Changing a nanobody's interface with a DUF995 domain-containing protein

The target is a DUF995 domain-containing protein from Comamonadaceae.

Target sequence: MFTRYAISALLCIAAVPAVSEESAPVQSRVFLSKAEIETTLIGKPIISSNLSTGMVSRWQFYSDGRVDFVNQSGPGKASGKWVLNPDGSMCVTMISRTGCRYWFRNEKDGGIANAQTREPNAPTVAEIRFE

Starting nanobody, numbered sequentially along its chain: QVQLQESGGGLVQAGGSLRLSCTTSGLTSSIIPVSWFRQAPGEEREFVGAIMRDDGSTDYADSVKGRFTISRDNAKNTFYLQMNSLKTEDTAVYYCAALVRRRGPAYSPSQYWGQGTQVTVSS

The two are predicted to dock like this:
């Protein structure tokens, strides 16, 4: 149940919004570089809200490549590894599953969010706030 | 504030059907999805499915795909979970939740929960 949710949460982050085929409105997005992701996200706990499933989770990315996940829409925890690729994608592996996201700042409100691709109309997968 | 109230739970035999309702009030136009979760006795809460308020697109947990359907009536601010081909394993308290966008810079959406409704599937 939670073990399946932890795997499903990684897959839901990576896959589920794209299956709905709903295109998001085009937004003014400034994608974060690898260096900007490091300074913005690493070392700070974040609360992530998945816009298609409504799941809320807490993530913490450590400088040594570890990541912790805590479900906030129910109990459960998981840990894994993250990598940053030269193209600006951040990939998280938990158990045996890997999901990747591109991080961006929304120019309208300054909020940080992510999508599965850098395409201008790619759906936003999750919006975050810092704890 | 968004308030959510589930209704329509009850006792049903395996193979039967039941429809749950989630009536929402408050900042209802700011709802992004409405989601259904369930919790069986002695188990952790699990995701069942969700529907986007604006476009009606849906997502389902694998365990309920093909048996459960989520729909909405935005004019009534009500969301539905149609449960067909029910199994005893579907016995649980069912909750609806809403993820709601709030005004303001640098803010993520907030999540609100209903109180739950009991569904019992007898063999």
């Amino acid at each position: 149940m939670f073990t399946r949710y932890a795997i499903s949460a990684l897959l839901c982050i990576a896959a589920v919004p794209a299956v709905s085929e709903e295109s998001a409105p085009v937004q003014s997005r400034v994608f974060l570089s690898k260096a900007e992701i490091e300074t913005t996200l690493i070392g700070k706990p974040i609360i992530s809200s998945n816009l298609s499933t409504g799941m809320v989770s807490r993530w913490q990315f450590y400088s040594d490549g570890r990541v912790d996940f805590v479900n906030q829409s129910g109990p459960g925890k998981a840990s894994g590894k993250w990598v940053l690729n030269p193209d600006g994608s951040m990939c998280v592996t938990m158990i045996s599953r890997t999901g990747c996201r591109y991080w961006f700042r929304n120019e309208k409100d300054g909020g940080i969010a992510n999508a599965q691709t850098r395409e201008p109309n790619a759906p936003t997968v999750a919006e975050i706030r810092f704890e | 504030q968004v308030q959510l109230q589930e209704s329509g739970g009850g006792l049903v035999q395996a193979g039967g059907s039941l429809r749950l309702s989630c009536t929402t009030s408050g900042l209802t136009s700011s709802i992004i999805p409405v989601s259904w979760f369930r919790q069986a006795p002695g188990e952790e809460r699990e995701f069942v499915g969700a529907i986007m308020r604006d476009d009606g697109s849906t997502d389902y947990a694998d365990s309920v795909k093909g048996r459960f359907t989520i729909s909405r009536d935005n004019a009534k601010n009500t969301f539905y979970l149609q449960m067909n081909s029910l199994k005893t394993e579907d016995t649980a308290v069912y909750y609806c939740a809403a993820l709601v966008r709030r005004r303001g810079p640098a803010y993520s959406p907030s999540q609100y929960w209903g109180q739950g409704t009991q569904v019992t599937v007898s063999s």

All structures and binding effects described here are computed, not measured.

The first mutant is Ser35→Lys/Arg101→Ser/Ser108→Phe. The binder's Ser35, in CDR1, hydrogen-bonds to the backbone of target Thr53. In CDR3, Arg101 forms a salt bridge with target Glu127, and Ser108 rests against target Ile128 and Arg129. Carrying these changes, the binder is predicted to attach far less firmly. No reliable pose emerges, though lost charge pairing and crowding are plausible causes. The starting sequence remains the working design.

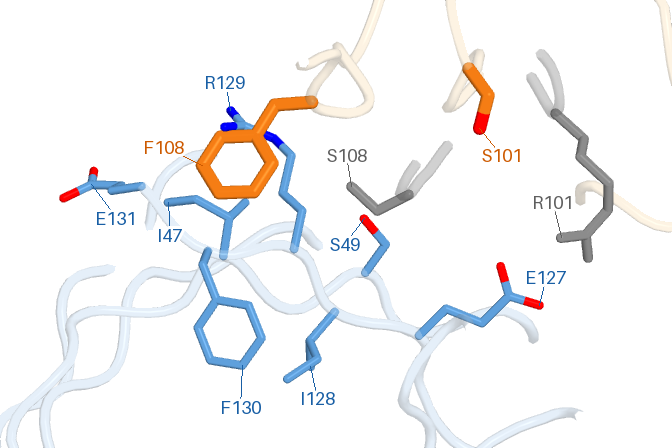
Ser108→Phe and Arg101→Ser laid onto the earlier pose near target Glu127, Ile128 and Arg129, with old side chains gray, new ones orange and target residues blue. Throughout, dashed lines are the polar contacts of just the one model drawn; the discussion ignores those that don't recur across predictions.

Next comes Pro33→Tyr/Asp59→Val. Pro33, in CDR1, lies against the target's loop residues Leu51 and Ser52, while Asp59, in CDR2, grazes target Thr53. This mutant's affinity is estimated to be far lower than the working design's, and it is dropped. Its placement is uncertain, but tyrosine may be too large for the space proline fills.

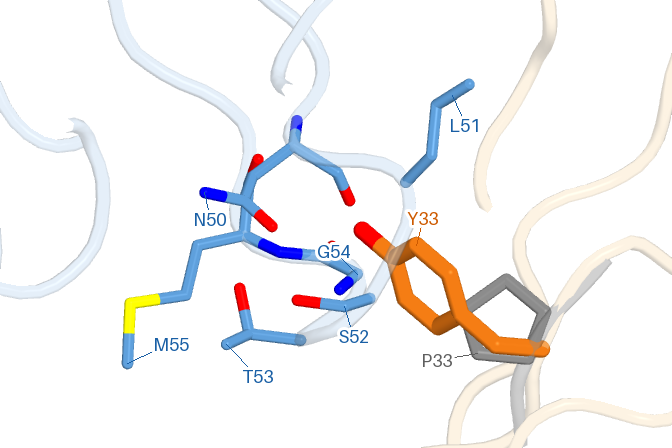
Pro33→Tyr laid onto the earlier pose beside target Leu51, Ser52 and Thr53.

Asp59→Trp/Ser108→Trp puts large rings where the binder brushes target Thr53 and meets target Ile128 and Arg129. With them, the binder is expected to bind much worse, so neither is kept. No dependable complex is found. Both mutants with a ring at 108 have fared poorly, which hints at limited room there.

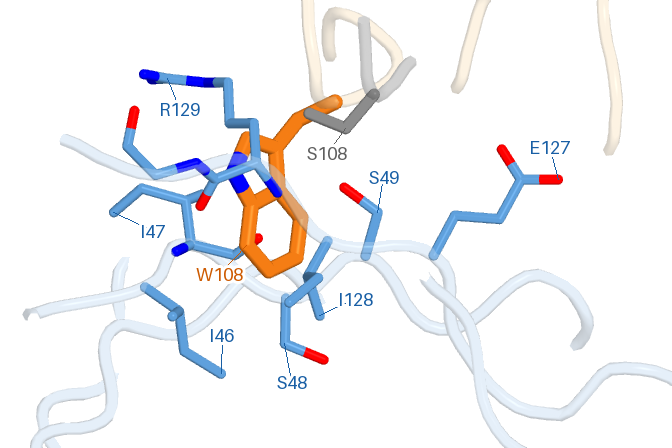
Ser108→Trp laid onto the earlier pose near target Ile128 and Arg129.

In Ser35→Thr/Met52→Arg, the binder's Ser35 starts out bonded to the target's Thr53 backbone, and its CDR2 residue Met52 touches target Ser52. The mutant is predicted to bind the target better and becomes the working design. Thr35 keeps the hydrogen bond, and Arg52 keeps the contact with target Ser52. Threonine preserves a hydroxyl and arginine a long, flexible chain, which may explain why they fit, but the unchanged contacts do not explain the gain.

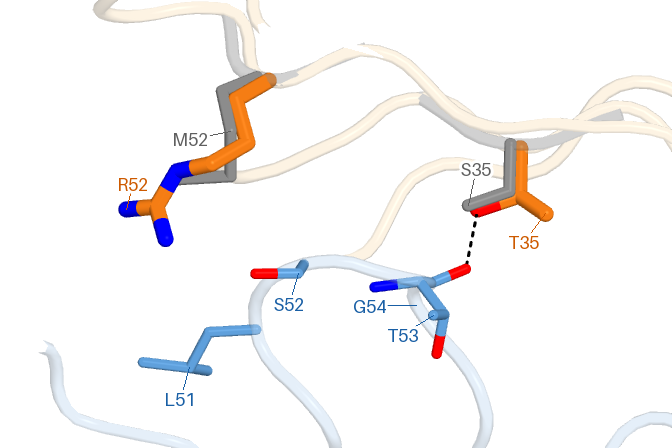
Met52→Arg and Ser35→Thr beside target Leu51, Ser52, Thr53 and Gly54.

Ser30→Arg/Asp59→Phe alters a CDR1 serine with no lasting target contact and the aspartate that skims target Thr53. So changed, the binder should attach more firmly, according to the prediction, and both changes join the working design. Arg30 stays clear of the target, whereas Phe59 settles against target Ser52. The binder's Arg52 also gains a hydrogen bond to the target's Leu51 backbone. A ring may cover this loop better than a short acid, although the two changes are not tested separately.

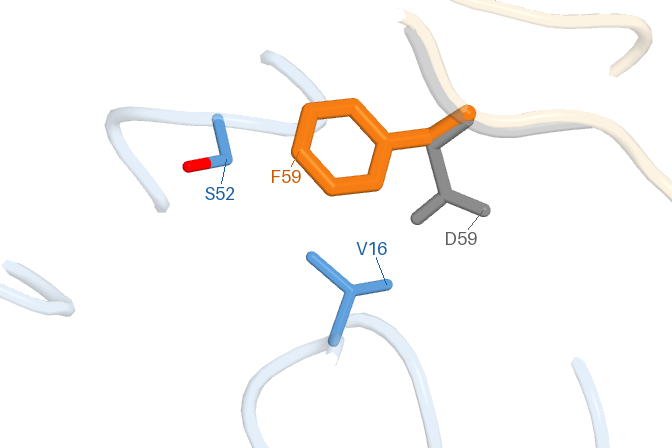
Asp59→Phe near target Val16 and Ser52, with the old binder laid onto the new pose.

Arg101→Tyr/Ser108→Gly replaces the partner of target Glu127 and the serine now lying along the target strand from Glu127 to Arg129. The estimated affinity falls far below that of the working design, which stays. Tyr101 still hydrogen-bonds to target Glu127, but Gly108 loses steady contact and the pose shifts. The binder's Ala106 loses its backbone bond to target Asp109, and its Pro109 leaves target Glu127. A neutral hydroxyl may be a poor substitute for a positive charge, and glycine may loosen CDR3.

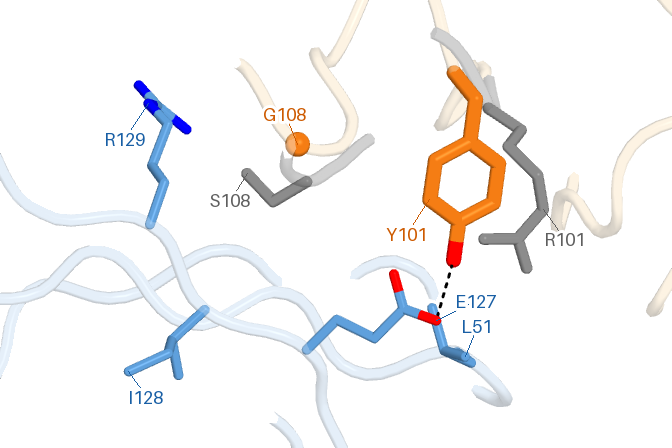
Arg101→Tyr and Ser108→Gly near target Glu127, Ile128 and Arg129.

The next mutant is Thr35→Glu/Phe59→Ile/Pro109→Val. Thr35 bonds to the target's Thr53 backbone, Phe59 leans on target Ser52, and Pro109, in CDR3, contacts target Ser49 and Glu127. Carrying this set, the binder is modelled to bind much worse, and the set is discarded. There is no trustworthy pose. Like lysine earlier, glutamate may be too long and too charged for position 35.

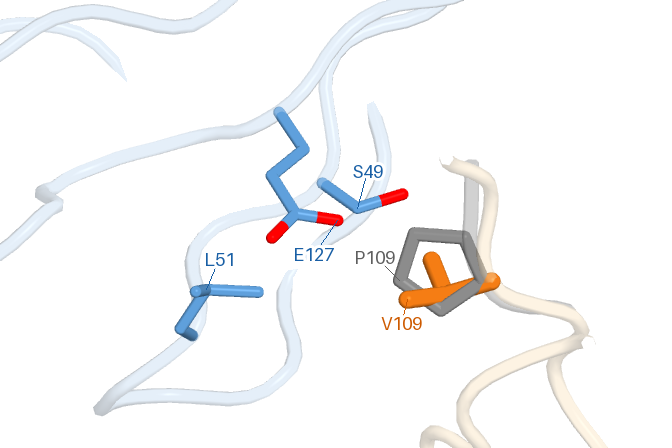
Pro109→Val laid onto the earlier pose near target Ser49, Leu51 and Glu127.

Ile32→Pro/Arg52→Gln changes a CDR1 isoleucine that presses on target Leu51, along with the arginine that bonds to Leu51's backbone and touches target Ser52. This mutant is predicted to bind the target far worse and is set aside. Its pose is unresolved. Proline could bend CDR1, and the shorter glutamine might not reach the target backbone.

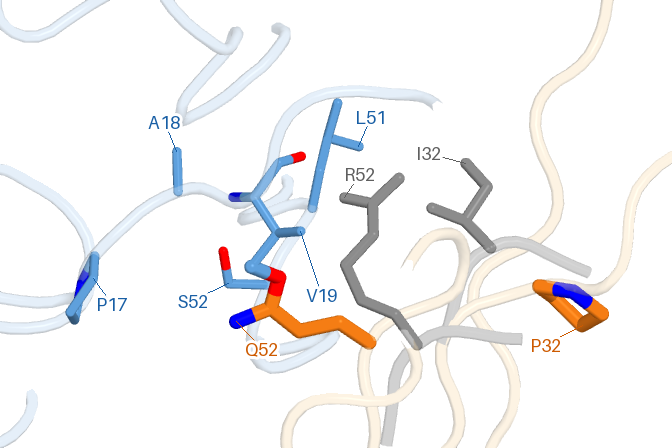
Arg52→Gln and Ile32→Pro near target Leu51 and Ser52.

Ala50→Val/Phe59→Tyr/Arg101→Gln involves binder residues that meet target Thr53, Ser52 and Glu127, respectively. With these changes, attachment is expected to be much less firm, so the working design stands. No convincing pose appears. Valine may crowd target Thr53 where CDR2's small alanine fits, and glutamine cannot form a salt bridge.

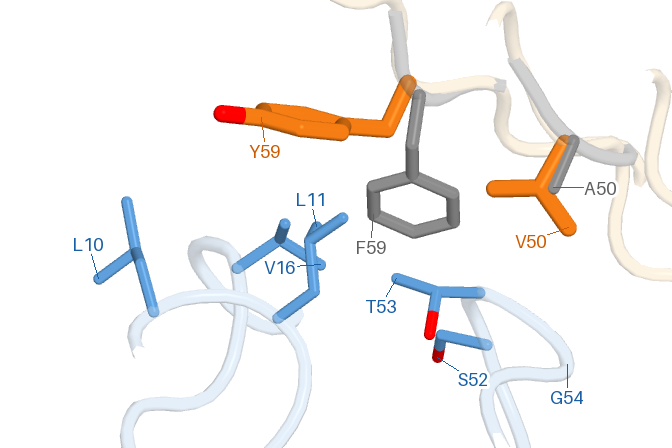
Phe59→Tyr and Ala50→Val laid onto the earlier pose near target Ser52 and Thr53.

Phe59→Asp/Ala106→Pro swaps out the ring on target Ser52 and the CDR3 alanine whose backbone bonds to that of target Asp109. The mutant's affinity is estimated to be close to the working design's, and it is not adopted. Asp59 only skims target Ser52 and Thr53. Pro106, which has no backbone NH, loses the bond and brushes target Arg129. The binder's Pro33 and Arg52 also lose contacts with the target loop, while its Tyr107 gains one with target Asp109. That gain may offset the losses, and neither Phe59 nor the backbone bond appears essential.

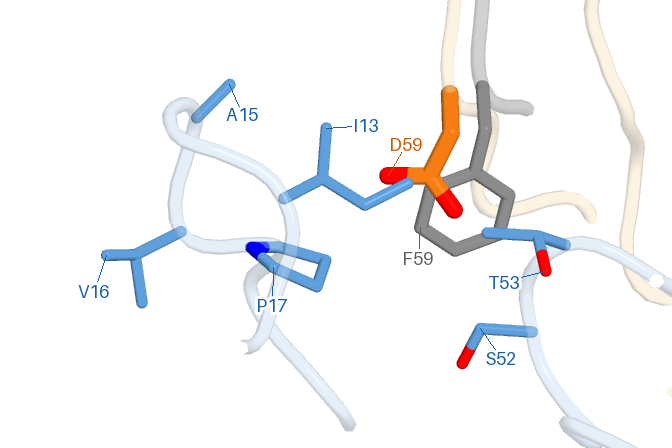
Phe59→Asp near target Ser52 and Thr53.

Ala106→Asn/Pro109→Tyr changes the same backbone-bonded alanine and the proline against target Ser49 and Glu127. Carrying the pair, the binder is predicted to bind like the working design, which is retained. Asn106 gives up the backbone bond and just reaches target Arg129. Tyr109 spans target Ser49, Leu51 and Glu127, hydrogen-bonding to the last, and the binder's Tyr107 bonds to target Asp109. The binder's Arg52 switches its bonding from target Leu51 to Ser52 and Thr124, while its Pro33 and Leu99 each lose some contact. Position 109 seems to have room for a larger residue, but gains and losses appear to cancel.

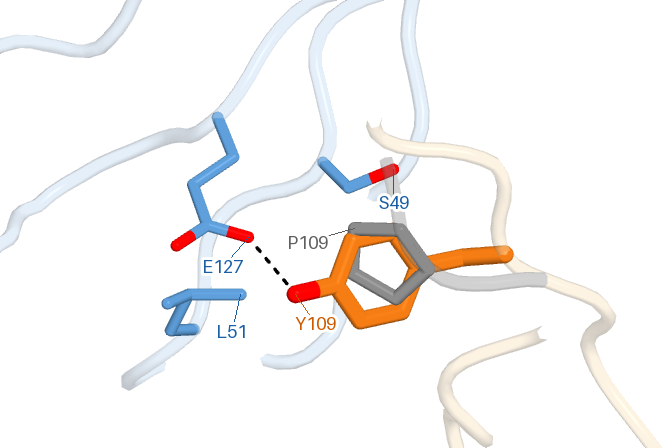
Pro109→Tyr beside target Ser49, Leu51 and Glu127.

Ile32→Leu/Ala106→Asn pairs that change at the alanine bonded to target Asp109 with one at the isoleucine on target Leu51. The mutant binds the target far worse in the prediction and is not carried forward. Leu32 hardly reaches target Leu51, Asn106 again brushes target Arg129, and the pose moves. The binder's Pro33 parts from target Ser52 and its Pro109 from target Glu127. Since Asn106 was tolerated before, suspicion falls on leucine's different branching, though Tyr109 may have compensated in that mutant.

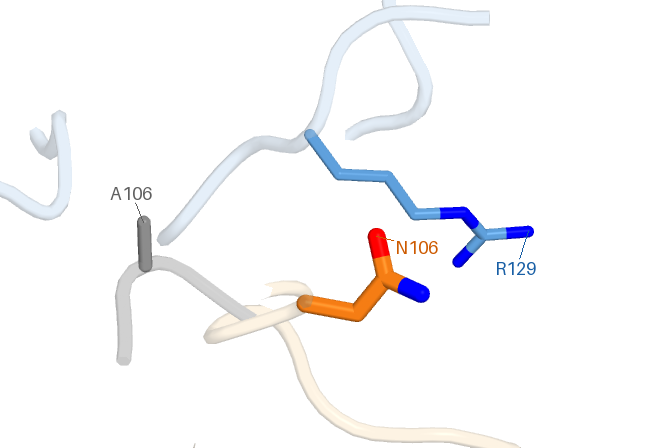
Ala106→Asn near target Arg129, with the old binder laid onto the new pose.

Arg101→Tyr/Ser108→Glu alters the salt-bridging arginine and the serine along target Glu127, Ile128 and Arg129. Carrying both, the binder is computed to attach far less firmly, and they are rejected. The pose cannot be established. Removing a positive charge and adding a negative one near target Glu127 could be unfavorable, even with target Arg129 nearby.

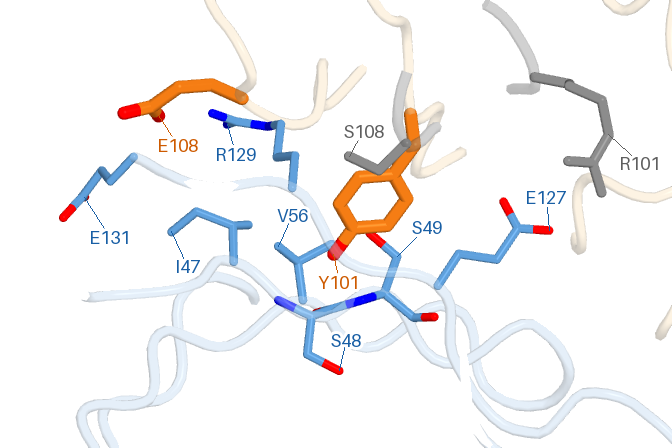
Ser108→Glu and Arg101→Tyr laid onto the earlier pose near target Glu127 and Arg129.

Leu99→Phe/Arg101→His changes a CDR3 leucine nestled against target Ser49, Leu51 and Gly54, together with the partner of target Glu127. Affinity is estimated to be much lower than the working design's, so nothing is kept. No credible pose is obtained. Phenylalanine may overfill the leucine's space, and histidine, short and mostly neutral, is unlikely to replace the salt bridge.

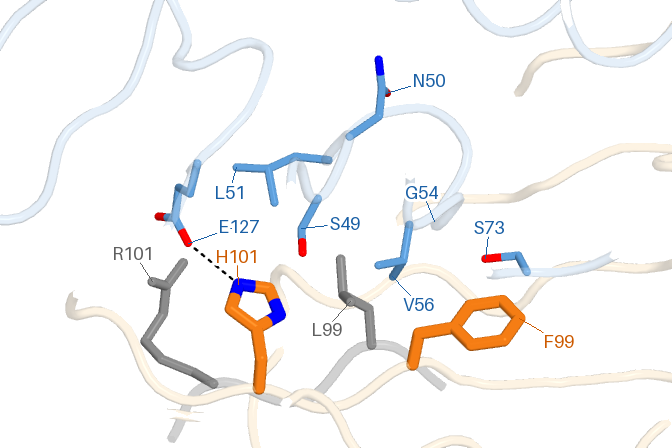
Leu99→Phe and Arg101→His near target Ser49, Leu51, Gly54 and Glu127.

Arg52→Phe/Phe59→Tyr changes two CDR2 residues that touch target Ser52, the arginine also bonding to the target's Leu51 backbone. With this pair, the binder is expected to bind far worse than the working design, which stays. Its position on the target is unclear. A rigid ring at 52 may fit less well than a flexible chain, but Tyr59 has now appeared in two poor mutants and could share the blame.

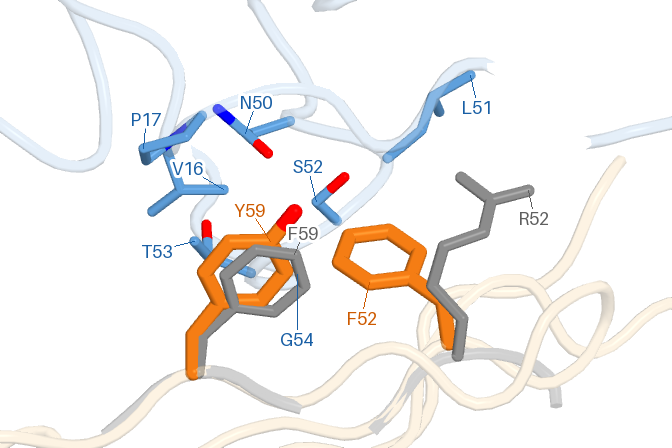
Arg52→Phe and Phe59→Tyr laid onto the earlier pose near target Leu51 and Ser52.

In Pro33→Thr/Asp55→Ser/Pro109→Leu, the binder's Pro33 sits on target Leu51 and Ser52, its CDR2 residue Asp55 makes no consistent contact, and its Pro109 meets target Ser49 and Glu127. The mutant is predicted to bind the target better and becomes the working design. Thr33 hydrogen-bonds to the target's Leu51 backbone and touches target Gly54, while Ser55 remains out of contact. Leu109 keeps the proline's contacts and adds a backbone hydrogen bond to target Arg129. The binder's Arg52 now rests on target Leu51 without bonding to it and leaves target Ser52, and its Ala106 loses the backbone bond to target Asp109. Replacing prolines makes new hydrogen-bond donors available, which may help, though no single change can be credited.

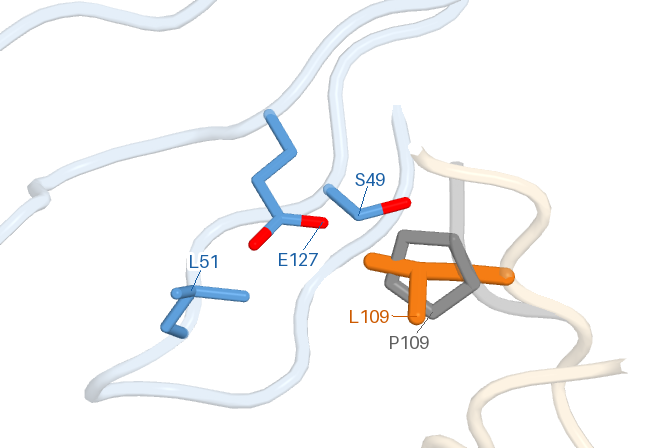
Pro109→Leu beside target Ser49, Leu51 and Glu127.

This last working design is the best overall, with a confidently modelled interface and far better predicted binding than the start. It carries Ser30→Arg/Pro33→Thr/Ser35→Thr/Met52→Arg/Asp55→Ser/Asp59→Phe/Pro109→Leu.

Final sequence: QVQLQESGGGLVQAGGSLRLSCTTSGLTSRIITVTWFRQAPGEEREFVGAIRRDSGSTFYADSVKGRFTISRDNAKNTFYLQMNSLKTEDTAVYYCAALVRRRGPAYSLSQYWGQGTQVTVSS

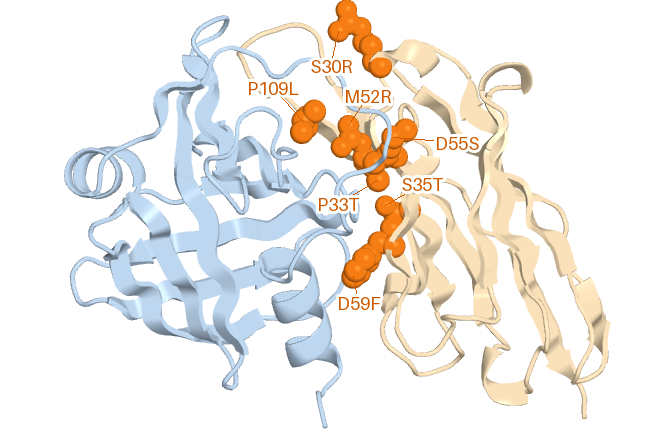
The whole final complex, with the target pale blue, the binder pale orange and side chains that differ from the start as orange spheres.

The predictions favor a binder that closely surrounds the target's Leu51 to Met55 segment. Small hydroxyl side chains at binder positions 33 and 35 bond to its backbone, while Ala50, Arg52, Phe59 and Leu99 enclose it. Isoleucine is the safest choice at 32. Around target Glu127, the predictions favor a positive Arg101, a nonpolar Leu109 with its backbone free to bond, and Tyr107, which reaches target Asn106 and Gly111 to Ala113.

Unchanged binder residues complete the final model. Phe37 and Phe47 cover target Met55, Gln111 bonds to target Gly54 and Ser73, and Trp113 also meets Ser73. Glu43 and Glu46 pair with target Arg4. No mutant tests these contacts.

The predictions argue against replacing Arg101 or Ser108, since every mutant that does so fares far worse. They also caution against long charged residues at 35, added bulk at 50 or 99, and aromatic rings at 33 or 52, while position 106 seems more forgiving. Because changes always come in combination, these are tendencies rather than isolated effects.